The target is a tail completion protein, and the binder is a nanobody (VHH) of 120 residues, numbered sequentially along its chain rather than by an antibody scheme.

Target sequence: MIKNQEETTLYKLLNAFVVYGDENFQINSTVIGPTEEMDVEKMDASLFPILFINPSTASIDKGEADISIELIIATLQPNDLKSRTYVLSNMFYVMKDIIALGHNHAYDDTKFIPRCTMELPVSLDPFTARFENMLVGWSTQLTFGVDNTNDVCLIPMS

Starting nanobody: QVQLQESGGGSVQAGGSLRLSCVASGSSFIFLNMDWYRQAPGKQRELVAGIFFGGDTNYGDFVKGRFTISRDNAKNTVYLQMDSLKPEDTAVYYCAASRFRTKDRKNDYWGHGTQVTVSS

Structure prediction before any mutation:
């Protein structure tokens, strides 16, 4: 059988969050992949606010797997402290909405995400001077518990 | 840094078929959104077809079911199958790519183009 990367559980989770970002009118772009490969200085301002979606870690145990992804919501750093606080507050609520979509859809086999369970609580970490002091926003790790069935064989192993 | 190399262009009679290929080199091909554009002399560049990371596709209105975009992530390649070709399809065809899914469709990387000529 020829493997199709679009059908793996990790692939479906990543794609679901791309769709959630695309559906949110406060997010101008989404991107998958390691943030260290991004050259923020060359990115057009019209891309922001941006949702970064990174595969993170995975663990495998009897009959079960945990898949973690990192989400980062970011926008350009404003010049003054009042504007930074306002932007942080707005970006928090954008991230909260994205997380809620991931949680609500994790149980529905008829949606983009396979049946799985998102772990709670979720911690959000602010940043105000990241990526060479250009960006402000929030980062989080989301962990999904997934049945250790056929999809586990398609998860990259170290 | 992503580099794109098109191939498969050439001359064909009206009603014929061609298959364009675009090979990407560099990291993270599986995360790229890939587009085909075309530009005839004296005309603006226009989207022919696009395929996103998740596999969803879209087409320019003029395609009307004649072209099909697909990708092979194992070969770092995107394809454009062009059937029922018309003289109006004569243009330089460009492969383009982006790491970003944007509402205004913005591309970071471009190939050098391949000529397609359709004779009546």
């Amino acid at each position: 059988m020829i493997k199709n990367q679009e059908e793996t559980t990790l692939y479906k989770l990543l794609n679901a969050f791309v769709v959630y970002g695309d559906e949110n009118f406060q997010i101008n772009s989404t991107v998958i992949g390691p943030t260290e490969e991004m050259d923020v200085e060359k990115m057009d301002a019209s891309l922001f606010p941006i949702l970064f979606i990174n595969p993170s870690t995975a663990s495998i145990d009897k009959g079960e797997a945990d898949i973690s992804i990192e989400l980062i919501i970011a926008t350009l750093q404003p010049n003054d402290l009042k504007s930074r606080t306002y932007v942080l507050s707005n970006m928090f609520y954008v991230m909260k909405d994205i997380i809620a979509l991931g949680h609500n859809h994790a149980y529905d086999d008829t949606k983009f995400i396979p049946r799985c369970t998102m772990e709670l609580p979720v911690s959000l970490d602010p940043f105000t001077a990241r990526f060479e002091n250009m960006l402000v926003g929030w980062s989080t790790q989301l962990t999904f518990g997934v049945d250790n069935t056929n999809d586990v064989c398609l998860i990259p192993m170290s | 840094q992503v580099q794109l190399q098109e191939s498969g262009g050439g001359s064909v009679q009206a009603g014929g078929s061609l298959r364009l290929s675009c090979v990407a080199s560099g990291s993270s091909f599986i995360f790229l959104n890939m587009d085909w554009y075309r530009q005839a002399p004296g005309k603006q560049r226009e989207l022919v077809a696009g395929i996103f990371f998740g596999g969803d596709t879209n087409y320019g209105d003029f395609v009307k079911g004649r072209f099909t975009i697909s990708r092979d992530n194992a070969k770092n390649t995107v394809y454009l199958q062009m059937d029922s070709l018309k003289p109006e399809d004569t243009a330089v065809y460009y492969c383009a790519a982006s790491r970003f899914r944007t509402k205004d469709r913005k591309n970071d990387y471009w190939g050098h183009g391949t000529q397609v000529t359709v004779s009546s």

The site centers on a target strand running from Ser29 to Ile32. Around it lie helical residues including Tyr11, Asn15, Val18 and Asp22, a loop spanning Asn24 to Asn28, and a nonpolar patch formed by Val31, Met38, Met43, Leu47 and Ile50, with acidic Glu37 and Asp44 nearby. All structures here, and all verdicts on whether binding rises, falls or holds, come from computation rather than measurement. Each trial is compared with the reference, the best design up to that point.

The first trial changes the nanobody's phenylalanine 100 to histidine, in CDR3, and is predicted to impair binding. Phe100 rests against the target's Val31, Met43, Leu47 and Ile50. The variant yields no reliable pose, so its contacts cannot be read, but a smaller, polar ring is plausibly a poor partner for such greasy residues.

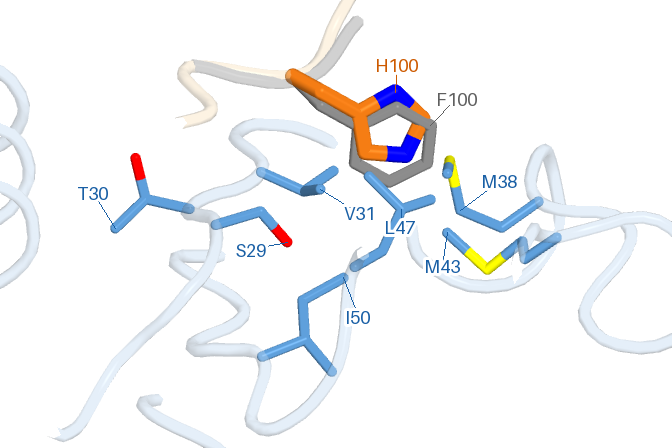
Phenylalanine 100 to histidine near the target's Val31, Met43, Leu47 and Ile50, with the old side chain gray, the new one orange and target residues blue. Here and below, any dashes link polar atoms that lie close in one sampled model; a bond that most other predictions lack is treated as absent in the text.

Changing arginine 99 to valine, also in CDR3, scores below the reference. The arginine donates a hydrogen bond to the backbone of target Ile32 and forms a salt bridge with Glu37. Valine's side chain can do neither, though with no dependable model of the complex it is unclear whether that is the cause.

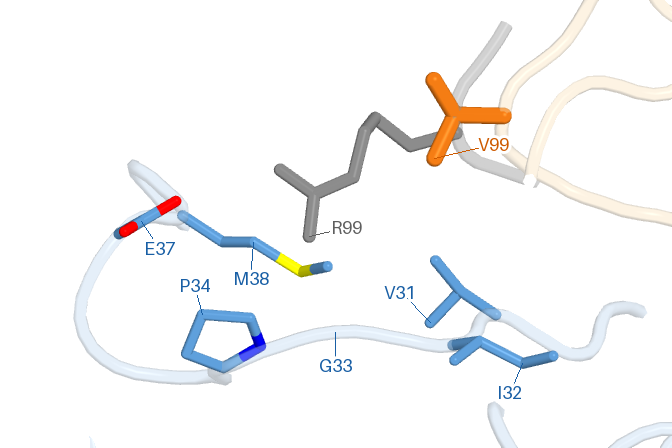
Arginine 99 to valine, with target Val31, Ile32 and Glu37.

In CDR2, glycine 55 to tyrosine leaves predicted binding essentially unchanged. The glycine only grazes target Tyr11, whereas the tyrosine lies against Asn15. There is apparently room for a ring, but the contact brings no net benefit, and the starting design remains the reference.

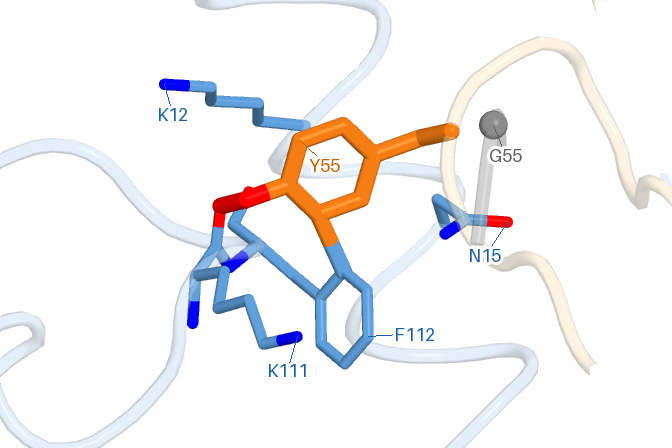
Glycine 55 to tyrosine, with the old binder laid onto the new pose, near target Lys12, Asn15, Lys111 and Phe112.

Substituting lysine 106 to arginine in CDR3 is predicted to stabilize the complex greatly. Both residues form a salt bridge with target Asp44, but arginine also packs against Leu47, and the nanobody's Lys103 gains a hydrogen bond to the backbone of target Gly21. The broad, flat guanidinium group probably suits a spot where an acid adjoins a nonpolar surface. This variant becomes the reference.

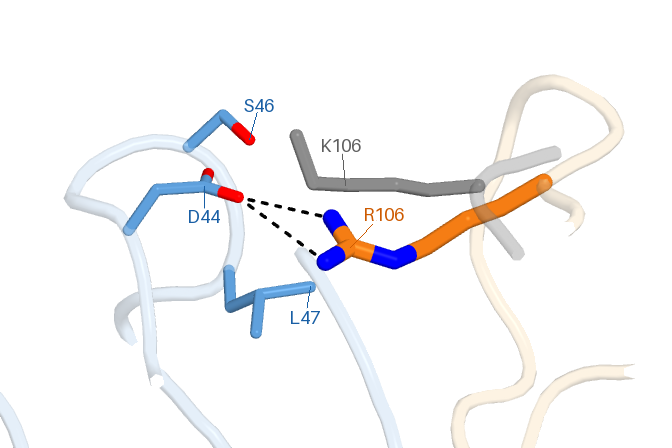
Lysine 106 to arginine, with target Asp44, Ser46 and Leu47.

The next trial combines leucine 32 to glutamine in CDR1 with arginine 99 to proline and threonine 102 to serine in CDR3, and predicted binding is stronger. Position 32 makes no persistent target contact with either residue. Proline gives up the arginine's packing on Val31 and its bonds to Ile32 and Glu37, and merely brushes Thr30 and Val31. Where Thr102 leaned on target Ser29, serine hydrogen-bonds to the backbone of Asn28.

Elsewhere, the nanobody's Lys103 gains a backbone hydrogen bond with Asn28, its Arg101 packs on Asp22, and its framework Asn73 bonds to Glu6, while its Phe31 loses touch with Gly33. No single substitution can be credited, but the contacts of Arg99 are evidently dispensable in this setting. All three substitutions are carried forward.

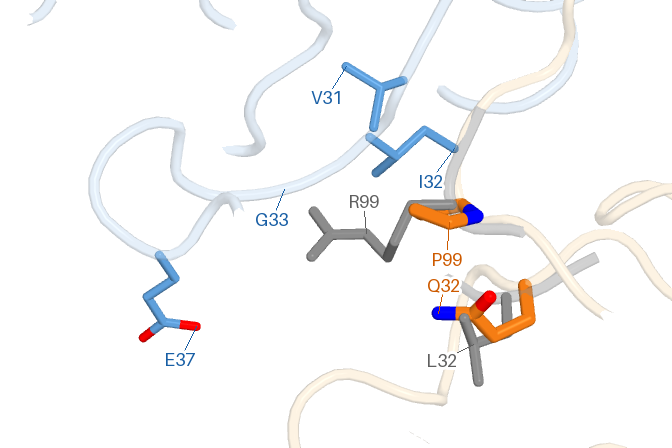
Arginine 99 to proline and leucine 32 to glutamine, with target Val31, Ile32, Gly33 and Glu37.

With phenylalanine 53 to leucine, in CDR2, the design scores about level with the reference. Phe53 packs against target Tyr11, Leu14, Asn15 and Ile32 and makes a backbone hydrogen bond with Tyr11, while leucine only skims Glu6, Asn15 and Ile32. In CDR1, Phe31 leaves Ile32, but Phe29 settles onto target Val31, Gly33 and Pro34, which may offset the losses. The reference keeps Phe53.

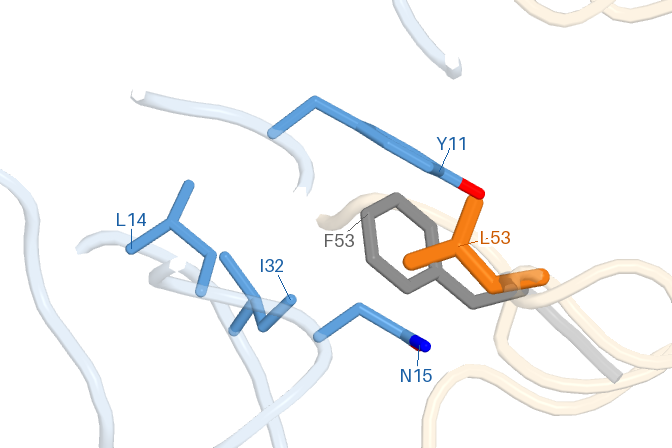
Phenylalanine 53 to leucine, with target Tyr11, Leu14, Asn15 and Ile32.

Lysine 103 to threonine, in CDR3, is predicted to destabilize the complex severely. The lysine donates hydrogen bonds to the backbone of target Asp22, Asn24 and Ile27, and both packs against Asn28 and pairs with its main chain. Threonine holds no lasting contact, and the pose shifts, rearranging the CDR1 contacts. The likely lesson is that this loop's carbonyls need an ammonium group on a long tether, which a short hydroxyl side chain cannot replace.

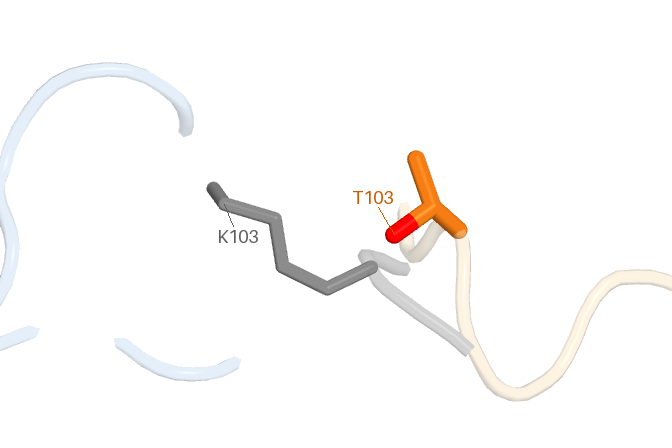
Lysine 103 to threonine, with the old binder laid onto the new pose and no target residue close enough to be drawn.

Another trial joins phenylalanine 53 to glycine, phenylalanine 100 to tryptophan and aspartate 108 to tyrosine, and the result is far inferior by the score. Glycine keeps the backbone bond to target Tyr11 but loses all the ring's packing. Tryptophan adds Ser29 and Met38 while losing Ile50. In CDR3, Asp108 had no stable contact, and tyrosine only glances off Asp44 and Leu47. CDR1 gains some contacts and loses another, and the nanobody's Asn73 and Arg106 let go of Glu6 and Leu47, respectively. The blame cannot be apportioned from this trial.

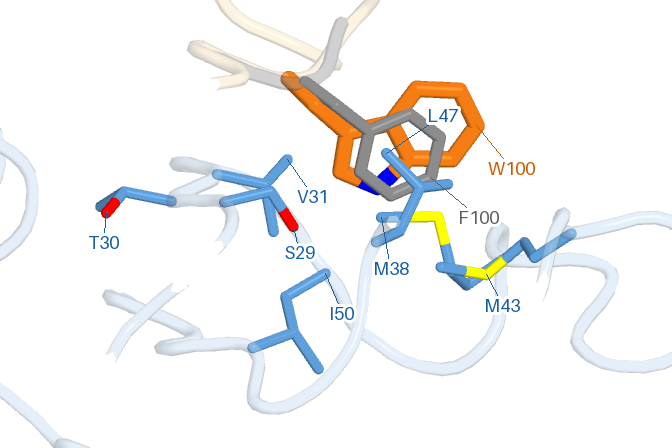
Phenylalanine 100 to tryptophan in the triple variant, with target Ser29, Val31, Met38, Met43, Leu47 and Ile50.

When the substitution is arginine 101 to asparagine, in CDR3, predicted binding is much weaker. Arg101 packs on target Val18 and Asp22, forms a salt bridge with Asp22, and pairs its backbone with Thr30 of the strand. The variant cannot be placed with confidence, but a short, neutral amide presumably lacks both the reach and the charge to engage Asp22.

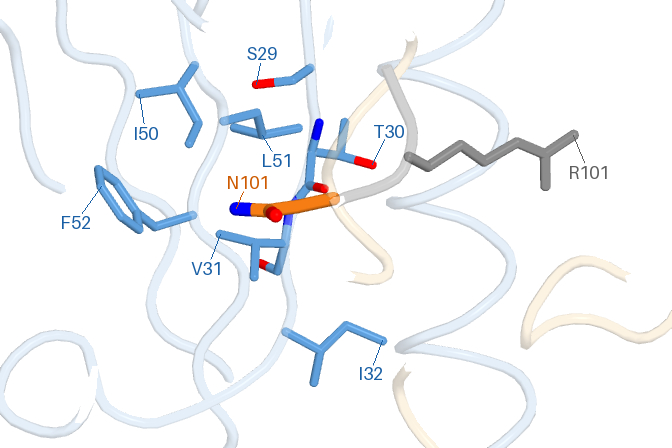
Arginine 101 to asparagine, with the variant laid onto the earlier design's pose, near target Ser29, Thr30, Val31 and Ile32.

On its own, phenylalanine 100 to tryptophan scores below the reference. The indole retains target Val31, Met43, Leu47 and Ile50 and adds Met38, so the contacts alone do not account for the decline. Perhaps the larger ring fits less comfortably, or its NH group goes unsatisfied.

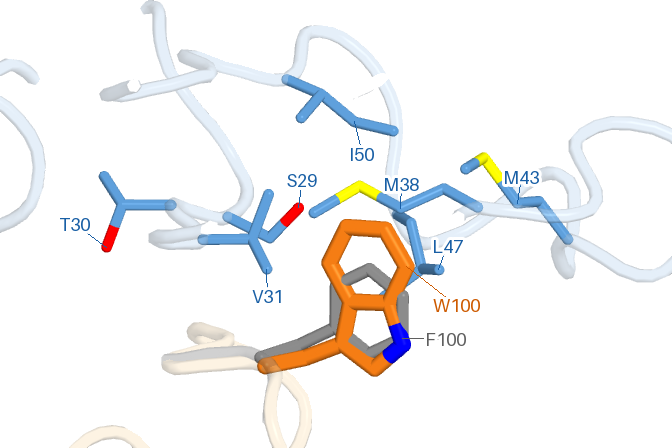
Phenylalanine 100 to tryptophan alone, with target Val31, Met38, Met43, Leu47 and Ile50.

In CDR1, phenylalanine 31 to isoleucine is predicted to improve binding substantially. Phe31 packs on target Ile32, whereas isoleucine has no consistent contact at all. The gains appear in its neighbors: the nanobody's Ser28 now meets target Pro34, and Phe29 meets Val31 and Gly33. Removing the ring may let the loop seat better as a whole. This design becomes the reference.

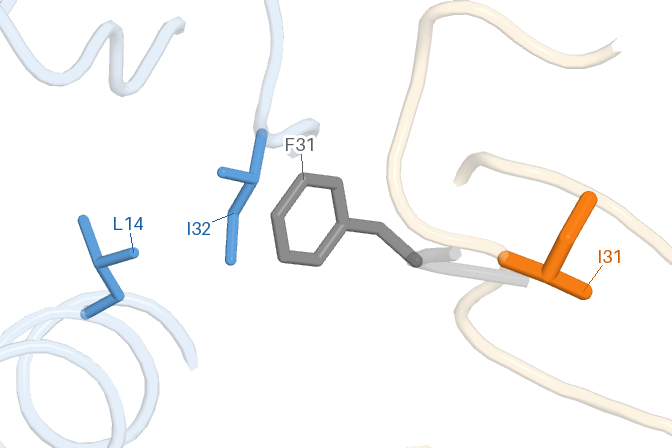
Phenylalanine 31 to isoleucine, with target Leu14 and Ile32.

Arginine 101 to phenylalanine proves far inferior by the score, and again no trustworthy pose emerges. A ring could in principle cover target Val18, but it cannot form the salt bridge with Asp22. Taken with the asparagine result, this suggests that neither polarity nor bulk alone replaces a long, positive side chain.

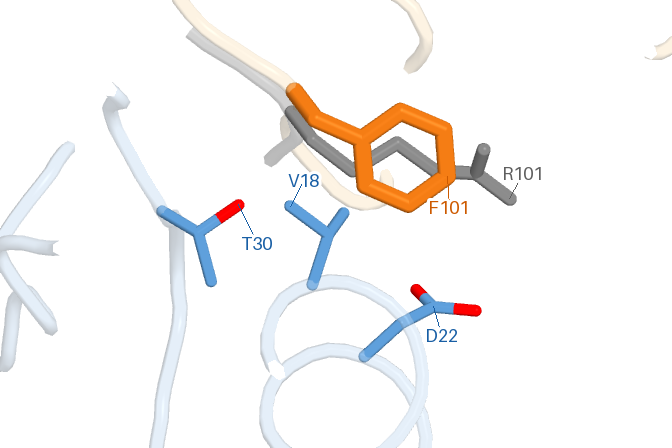
Arginine 101 to phenylalanine, with target Val18, Asp22 and Thr30.

Changing phenylalanine 100 to serine is predicted to impair binding sharply. In this reference, Phe100 touches the whole patch of target Val31, Met38, Met43, Leu47 and Ile50, while serine makes only fleeting contact with Ser29, Thr30, Val31 and Leu47. Despite a few new contacts elsewhere, the nanobody's Arg106 loses its salt bridge to Asp44, and Ser28 and Phe29 lose Pro34 and Met38, respectively. The ring thus seems to steady its surroundings as well as cover the patch.

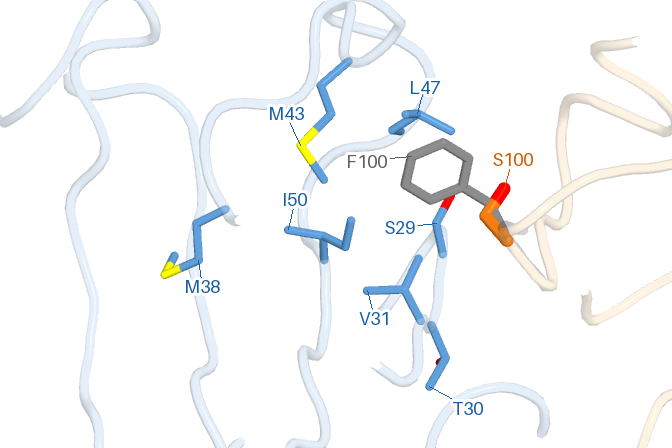
Phenylalanine 100 to serine, with target Ser29, Thr30, Val31, Met43 and Leu47.

Phenylalanine 100 to histidine, now in the current reference, scores far below it. Histidine keeps target Val31, Met43 and Leu47 but misses Met38 and Ile50, and the nanobody's Phe29 and Ser102 come away from Val31 and Ser29, respectively. This fits the idea that the patch prefers a fully nonpolar ring of phenylalanine's size.

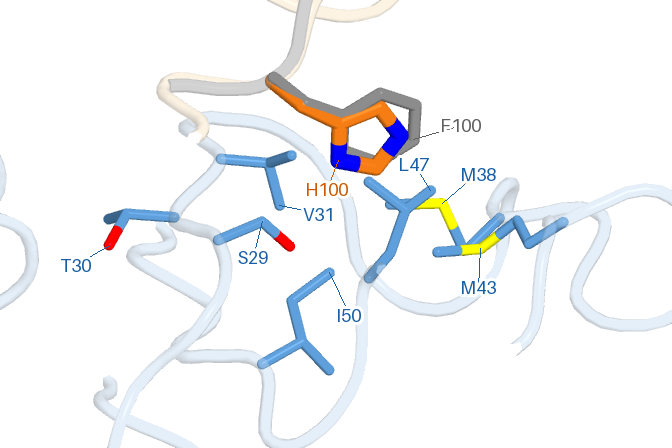
Phenylalanine 100 to histidine, with target Val31, Met38, Met43, Leu47 and Ile50.

For phenylalanine 29 to serine, in CDR1, predicted binding is weaker. The phenyl ring lies across target Val31, Gly33, Pro34, Glu37 and Met38, whereas serine only brushes Ile32, Gly33, Pro34 and Met38. Lost nonpolar packing is the probable cost.

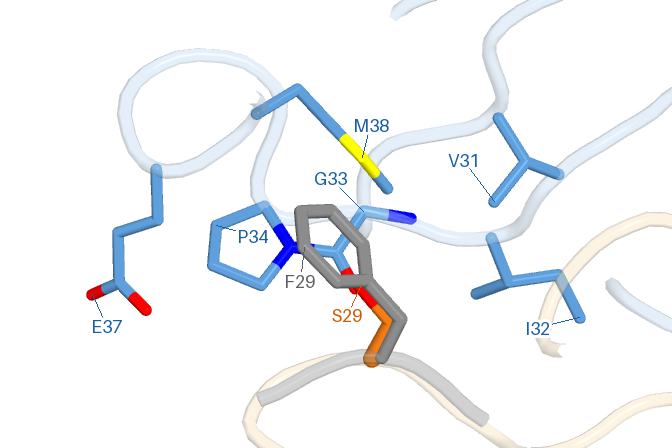
Phenylalanine 29 to serine, with target Val31, Gly33, Pro34, Glu37 and Met38.

The best design overall therefore carries phenylalanine 31 to isoleucine, leucine 32 to glutamine, arginine 99 to proline, threonine 102 to serine and lysine 106 to arginine. It scores far above the start, and its interface is modelled with confidence.

Final nanobody: QVQLQESGGGSVQAGGSLRLSCVASGSSFIIQNMDWYRQAPGKQRELVAGIFFGGDTNYGDFVKGRFTISRDNAKNTVYLQMDSLKPEDTAVYYCAASPFRSKDRRNDYWGHGTQVTVSS

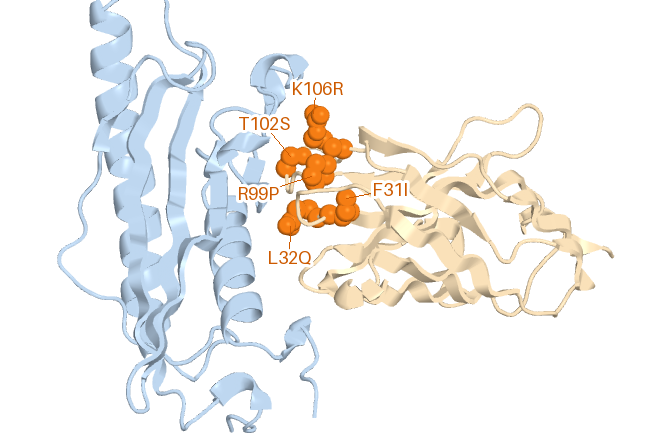
The whole final complex, with the target pale blue, the binder pale orange and side chains that differ from the start as orange spheres.

The predictions favor a binder anchored by CDR3. They call for phenylalanine at 100 on the patch around target Val31 and Leu47, arginine at 101 for Val18 and Asp22, lysine at 103 for the backbone carbonyls between Gly21 and Ile27, and arginine at 106 for Asp44 and Leu47. In CDR1 they favor phenylalanine at 29, over target Gly33, Pro34 and Met38, and isoleucine rather than phenylalanine at 31. Glutamine 32, proline 99 and serine 102 are supported only as a set, while CDR2 tolerates leucine at 53 or tyrosine at 55 without gain. What to avoid, by these predictions, is a polar or larger residue at 100, a small polar one at 29, and loss of the long, positive side chains at 101 and 103.